# Side-chain changes in a minibinder against bacterial phosphopantetheine adenylyltransferase

Target, phosphopantetheine adenylyltransferase: MKTIAIYPGSFDPITLGHLSILNRAAALFDEVHLMVVHNPNKKVLFSIAERVSLCNKALLEVQAASNIIVDELSSGLLVDKAQELGAQAFIKGFRTSADIEYELPMAQVNRDLSCVETIFLPAEPGYGYVSSSLVKEVLALNGDVSGYVTPNVASALKEKLK

Starting minibinder: SDYEEGTVALVRRRLPNGQIVDDLWIDGRLIIEGRDVESMRDPRIRATFVAALQDIFRRTPLSPAMRAQADEVIAAVRRQ

Computed backbone of the complex, before any changes:
């Protein structure tokens, strides 16, 4: 039986922190869907199409595992998409117990609605503080983000924030 | 705010649930928000955070005065 996980997020943009979690998830499942999600309650820098494109480019740049598939959820429920794919699990990264406390209610609802479990993977120590928001703020200060995102993502950020 | 223009500061605040967190401000921008203070008691977590701060400060153009403040932020975290 093929094992499928979904790693959902805004990825606005994808960072090396996200790629680190994704790489570890890809070692545990036959397929991992890097799922770019539209959240109407969030202001995003990049459109969903731009974020999908950046994810694909980032995967090539880091020579990511071939069992990672970039996917999108522009509308509808994540649990319905997971059932359509036959996914067993959602992957979420965490840095602290507060991250888990924030995510736990949705994990319980998703399990109740779909029987899809949520698996929490701890962030690597070196990436625990890397977020899309941190990257955007460092770049706004004219900082060097080359250690936080891949080259194509860094270029896209510079162009978008110009 | 007190943490704008020409400053580097790690600013402590208490959340409604009683949790104590630090925010990193550089030149009026909030760079790290809500870093849990209790976890810094673990020297491995503290060392990781010091490394993260050093990396951010190395990558960010800072005036000499802000560089001195960044050095003091690092020193303060190490003393935890």
């Amino acid at each position: 039986m093929k094992t499928i996980a979904i790693y959902p997020g805004s990825f606005d943009p994808i960072t090396l922190g996200h790629l680190s979690i994704l790489n570890r998830a890809a070692a545990l499942f036959d397929e991992v869907h890097l799922m770019v999600v539209h959240n109407p309650n969030k202001k995003v820098l990049f459109s969903i199409a731009e974020r999908v494109s950046l994810c694909n480019k980032a995967l090539l740049e880091v020579q990511a595992a071939s069992n990672i598939i970039v996917d999108e959820l522009s509308s509808g429920l994540l649990v319905d998409k997971a059932q359509e794919l036959g996914a067993q699990a959602f992957i979420k990264g965490f840095r602290t117990s507060a991250d888990i406390e924030y995510e736990l209610p949705m994990a319980q609802v998703n399990r109740d609605l779909s029987c899809v479990e949520t698996i929490f993977l701890p962030a690597e120590p070196g990436y625990g503080y890397v977020s899309s928001s941190l990257v955007k703020e460092v770049l706004a200060l004219n900082g060097d983000v080359s250690g936080y995102v891949t080259p194509n993502v860094a270029s896209a950020l510079k162009e978008k924030l110009k | 705010s007190d943490y704008e223009e020409g400053t580097v500061a790690l600013v402590r605040r208490r959340l409604p649930n009683g949790q104590i967190v630090d925010d990193l401000w550089i030149d009026g921008r909030l760079i790290i928000e809500g870093r849990d203070v209790e976890s810094m008691r673990d020297p491995r977590i503290r060392a990781t955070f010091v490394a993260a701060l050093q990396d951010i400060f190395r990558r960010t153009p800072l005036s000499p005065a802000m560089r001195a403040q960044a050095d003091e932020v690092i020193a303060a975290v190490r003393r935890q």

The site includes a target helix bearing L134, E137, A140 and L141, with P125, Y129, N142, D144 and Y148 in the flanking loops. Binder strand residues I26, R29 and I31 meet this helix, and R29 forms a salt bridge with E137. The binder's second helix sets F49 and A52 against Y129, I56 against L134, D55 against Y148 and R59 against D144.

All structures and binding outcomes here are computed predictions, not assay measurements. Each variant is compared with its parent, the best design up to that point. Residues numbered up to 80 are the binder's, and higher numbers are the target's.

## 1. R35->Q

The predicted affinity conferred by R35->Q exceeds that of the parent. Arginine in this binder loop only grazes target T96, whereas glutamine hydrogen-bonds to R95 and Y129 and rests against the tyrosine. A neutral amide probably suits the neighbourhood of R95 better than another positive charge. The change is kept.

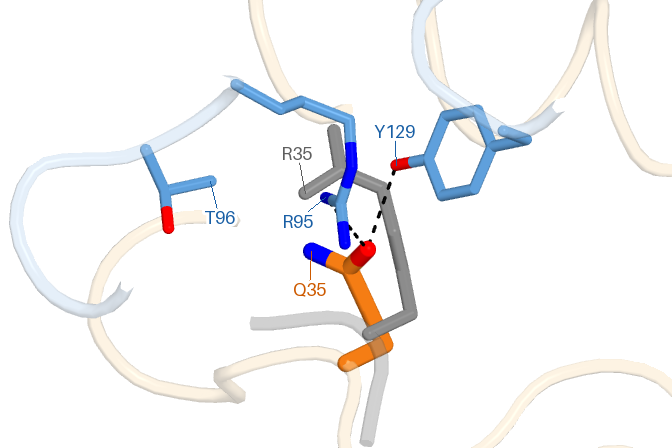
R35->Q, with the old side chain in gray, the new one in orange, and target R95, T96 and Y129 in blue. Each close-up shows one of several predicted models, with close polar atoms joined by dashes; the text counts only contacts that most of the models share.

## 2. R59->E

Once R59->E is made, the binder is expected to grip the target far more loosely. In helix 2, R59 forms a salt bridge with target D144, hydrogen-bonds to its backbone and lies against Y148. Glutamate retains only the bond between the backbones and brings a negative charge close to D144, probably turning attraction into repulsion. R59 stays.

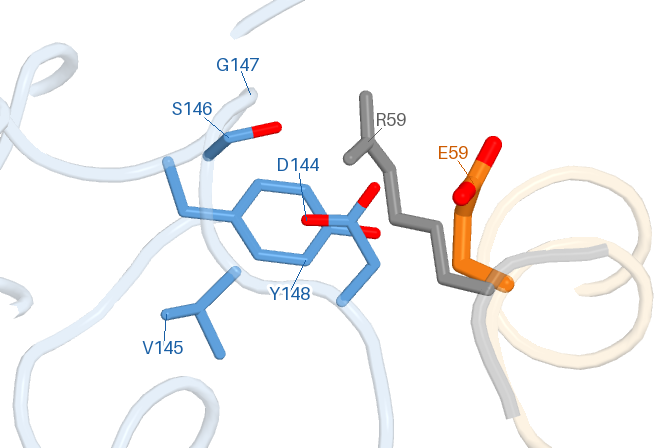
R59->E beside the target loop from D144 to Y148.

## 3. M40->R

Following M40->R, the binder is predicted to bind less tightly. Neither side chain at this helix 1 position touches the target consistently. Elsewhere, target Y129 loses its contacts with I32 and Q35 and gains others with D55 and I56, while I31 reaches L141. The effect may be indirect, since no contact at position 40 explains it. The parent stands.

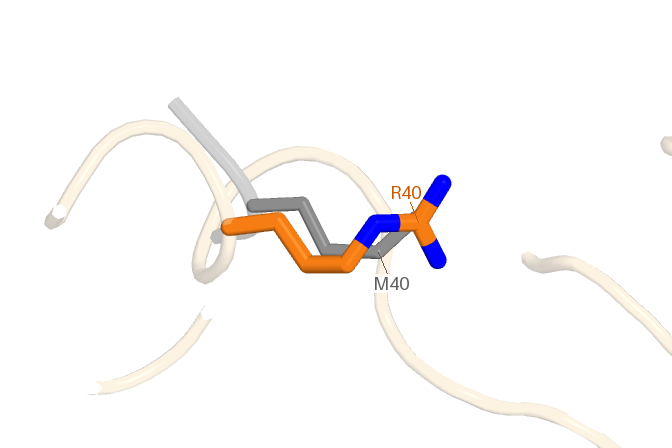
M40->R, with no target residue near enough to be drawn.

## 4. I26->V + R59->M

With I26->V + R59->M, the modelled hold on the target is much looser. Valine in strand 2 still touches target L141. Methionine keeps the backbone-to-backbone bond with D144 and the contact with Y148, but the salt bridge and arginine's other D144 contacts disappear, as does the D55 hydrogen bond to Y148. Variant 2 makes position 59 the likelier cause, although valine may contribute. Neither change is kept.

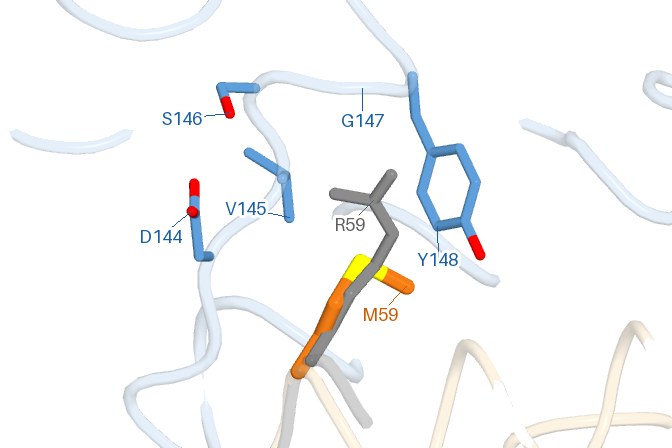
R59->M beside target residues D144 to Y148.

## 5. R29->A + I56->F

The computed affinity with R29->A + I56->F trails the parent's by a wide margin. Alanine in strand 3 gives up the salt bridge to target E137 and the contacts with A140 and L141. Position 56 in helix 2 touches L141 in place of L134, and the binder sits differently on the target. Lost charge pairing, added bulk or both could be responsible. Both changes are dropped.

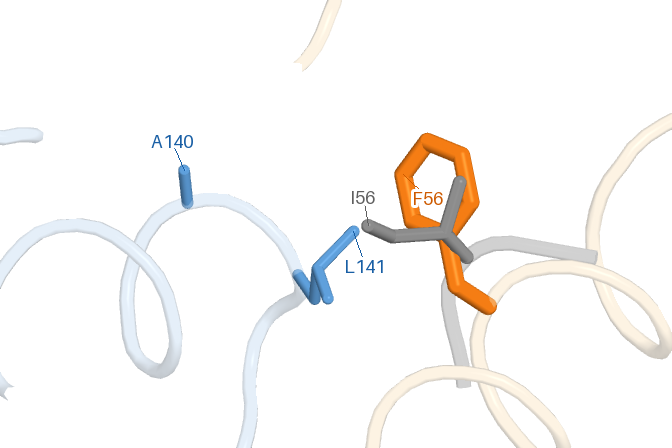
I56->F near target A140 and L141, with the old binder laid onto the new pose.

## 6. I31->K + A52->Q

Once I31->K + A52->Q is made, the predicted grip is far looser. In the parent, I31 in strand 3 lies against target L134 and E137, and A52 in helix 2 meets Y129. The variant cannot be placed reliably, so its contacts are unknown. A charge beside L134 or crowding at Y129 is a plausible cause. The parent is retained.

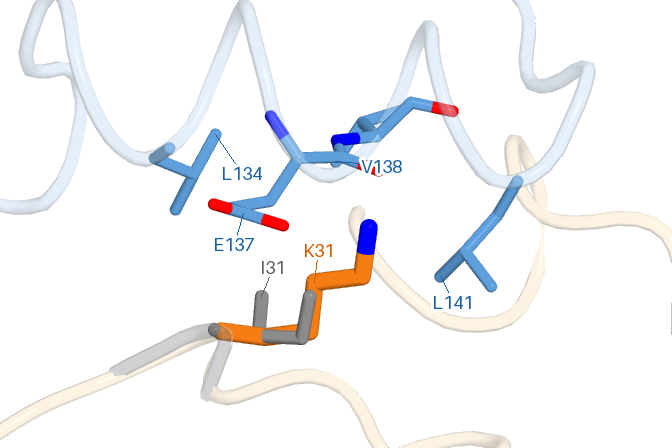
I31->K laid onto the parent's pose, near target L134, E137, V138 and L141.

## 7. R29->M

Following R29->M, the binder is expected to bind much less tightly. No dependable bound arrangement emerges. Methionine could in principle cover target A140 and L141 as the stem of arginine does, but it cannot pair with E137, which suggests that the charged tip matters. R29 stays.

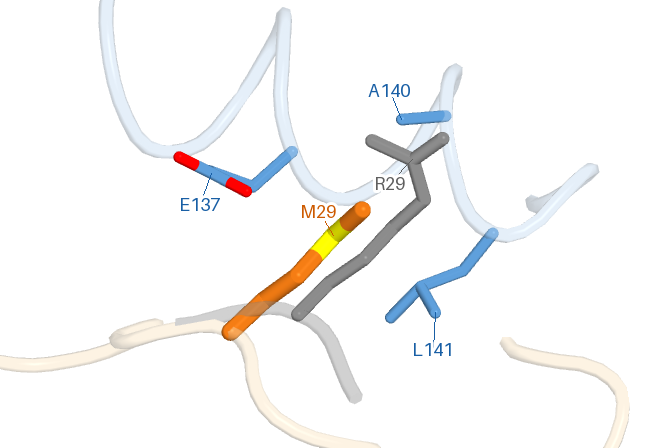
R29->M with target E137, A140 and L141.

## 8. D55->W

D55->W leaves the computed hold far looser. Aspartate in helix 2 hydrogen-bonds to target Y148, and with tryptophan the binder's position becomes uncertain. The large ring cannot accept that bond as a carboxylate does and may not fit the space. The change is discarded.

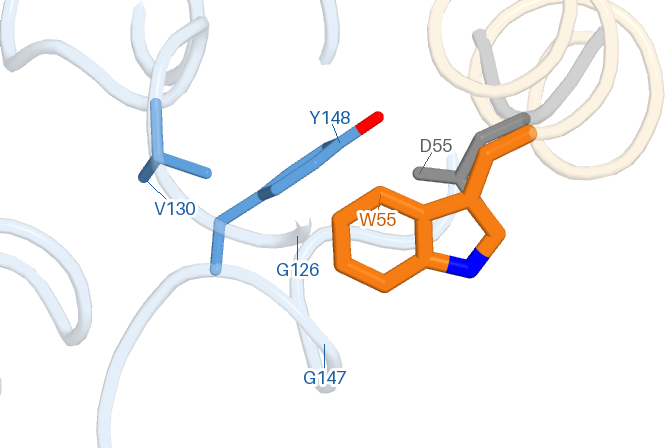
D55->W with target G126, V130, G147 and Y148.

## 9. I31->F + I56->Q

The affinity predicted for I31->F + I56->Q falls far below the parent's. Both isoleucines contact target L134, one from strand 3 and the other from helix 2, and the variant has no trustworthy placement. A rigid ring and a polar amide may each disturb this nonpolar cluster, but their effects cannot be separated. Neither is carried forward.

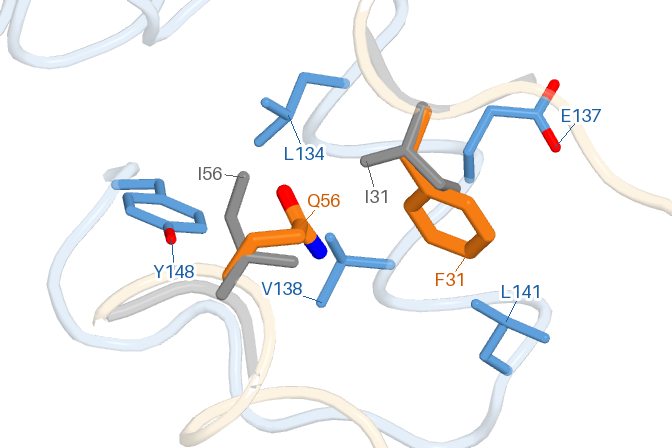
I31->F + I56->Q laid onto the parent's pose, near target L134, E137, V138, L141 and Y148.

## 10. D27->N + A52->D

Once D27->N + A52->D is made, the modelled grip is much looser. Loop position 27 still touches target L141, and position 52 still touches Y129, so the contacts do not explain the loss. One possibility is the cost of shielding a carboxylate from water against the tyrosine ring, though N27 may also play a part. The parent stands.

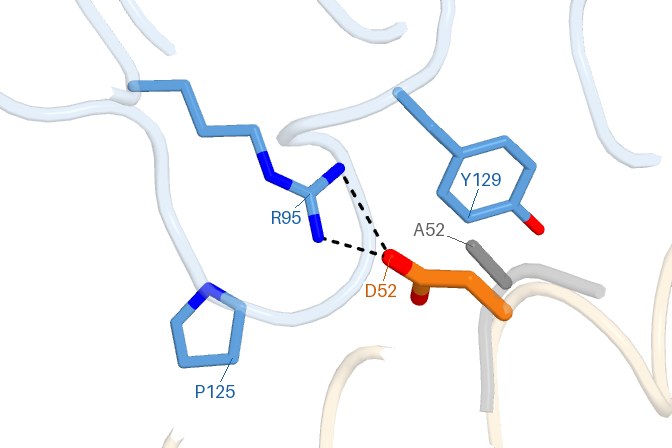
A52->D with target R95, P125 and Y129.

## 11. Q19->R + I31->L

Following Q19->R + I31->L, the binder is predicted to bind more tightly. Q19 in strand 2 only brushes target A98, whereas arginine rests on it and forms a salt bridge with E101. Leucine keeps the contacts with L134 and E137 and adds L141, although elsewhere R59 loses its salt bridge to D144. The new charge pair, fuller coverage of the helix or both may account for the gain. This variant becomes the parent.

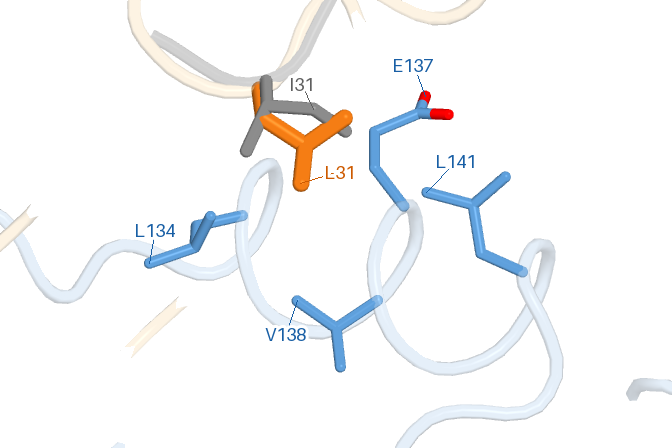
I31->L with target L134, E137, V138 and L141.

## 12. D27->L

With D27->L, the expected hold is far looser. D27 touches target L141, so leucine might seem a natural partner, yet the variant has no reliable binding position. Aspartate often stabilises turns and may be shaping this binder loop, but the target contact alone offers no explanation. D27 stays.

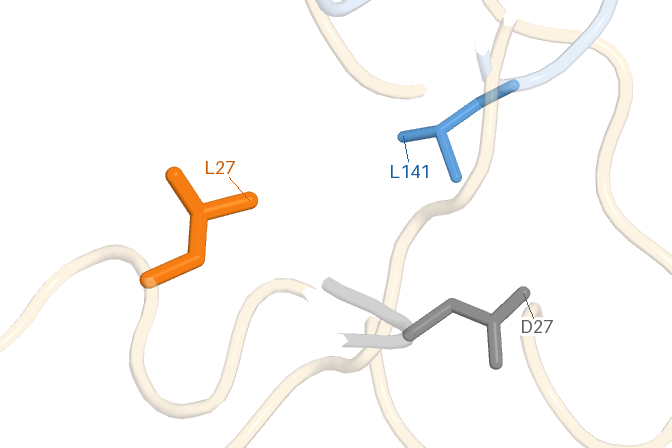
D27->L laid onto the parent's pose, beside target L141.

## 13. R29->K + L31->I

The modelled affinity conferred by R29->K + L31->I trails that of the parent. Lysine touches target E137 and L141 but lacks the salt bridge and the A140 contact, and isoleucine lets go of L141. Elsewhere, Q35 regains a hydrogen bond to R95, and R59 trades its bond to the S146 backbone for the D144 salt bridge. Sparser contact between strand 3 and the target helix, from either change, probably outweighs these gains. Neither change is kept.

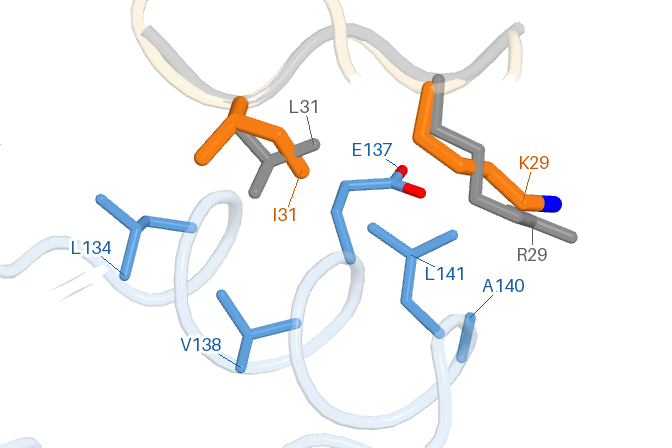
R29->K + L31->I with target L134, E137, V138, A140 and L141.

## 14. I32->L + T48->E

Once I32->L + T48->E is made, the binder is predicted to grip more tightly. I32 in strand 3 has no persistent target contact in this parent, whereas leucine reaches Y129 and L134. Position 48 in helix 2 remains peripheral, skimming P125 and now Y129. Q35 also hydrogen-bonds to R95, and S39 and I45 settle against T96. Leucine's nonpolar contacts are a plausible source of the gain, but neither change is tested alone. Both are carried forward.

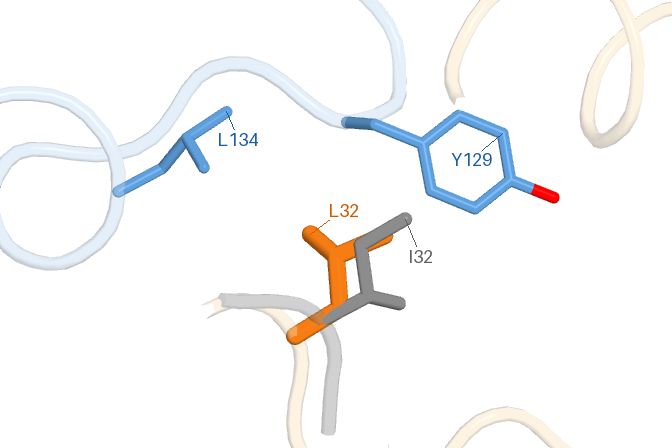
I32->L with target Y129 and L134.

## 15. R29->Y

Following R29->Y, computed binding is less tight. Tyrosine preserves the contacts with target A140 and L141 but loses the salt bridge to E137. Covering the nonpolar residues therefore appears to be only part of what arginine contributes. The parent is retained.

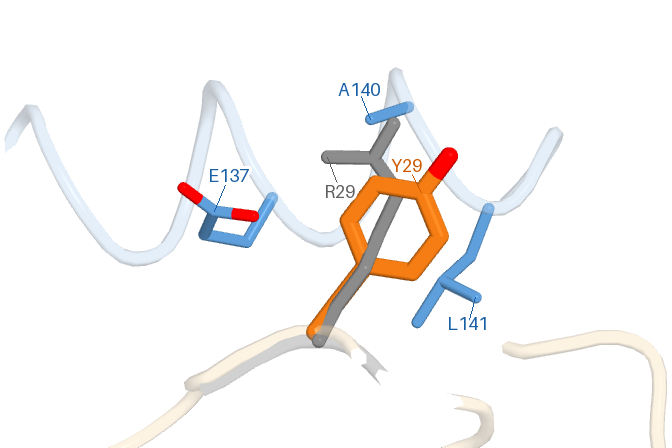
R29->Y with target E137, A140 and L141.

## 16. D27->V + A52->M

D27->V + A52->M makes the predicted hold much looser. In the parent, these positions touch target L141 and Y129 respectively, and the variant's placement is too uncertain to assign contacts. Valine may disturb the loop, as suggested for leucine, or methionine may crowd Y129. Both changes are dropped.

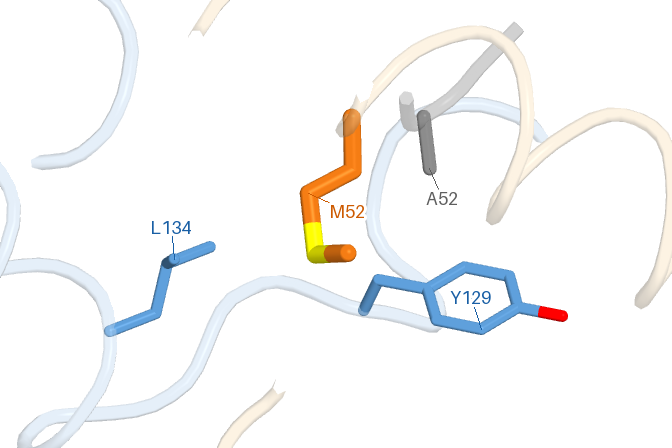
A52->M laid onto the parent's pose, near target Y129 and L134.

## Final design

Variant 14 is the best overall, with far stronger predicted binding than the start. It carries Q19->R + I31->L + I32->L + R35->Q + T48->E.

Final sequence: SDYEEGTVALVRRRLPNGRIVDDLWIDGRLLLEGQDVESMRDPRIRAEFVAALQDIFRRTPLSPAMRAQADEVIAAVRRQ

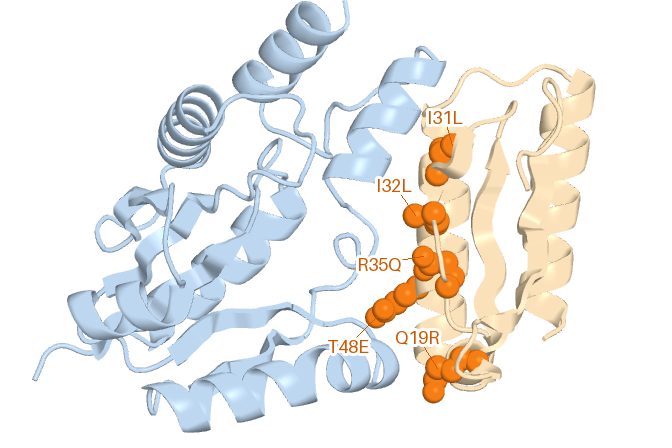
The final complex, with the target in pale blue, the binder in pale orange and side chains that differ from the start as orange spheres.

## What the target wants from a binder

The predictions favor a nonpolar centre over target Y129, L134 and L141. The binder supplies it with aliphatic side chains at 26, 31, 32 and 56, together with F49 and the small A52. Leucine appears suitable at 31 and 32, although each arrives with a second change.

Around that centre, they favor matched polar partners: arginine at 29 for target E137, arginine at 59 for the D144 loop, aspartate at 55 for Y148 and glutamine at 35 for R95. Arginine at 19 may add to this through E101. In the final design, R59 bonds to the loop's backbone without a salt bridge, so its value probably goes beyond charge pairing.

The predictions disfavor replacing R29, or placing glutamate at 59, tryptophan at 55, leucine at 27 or arginine at 40, even though position 40 makes no lasting contact. Larger residues at 52, lysine or phenylalanine at 31, and phenylalanine or glutamine at 56 also look best avoided, though that evidence comes only from paired changes.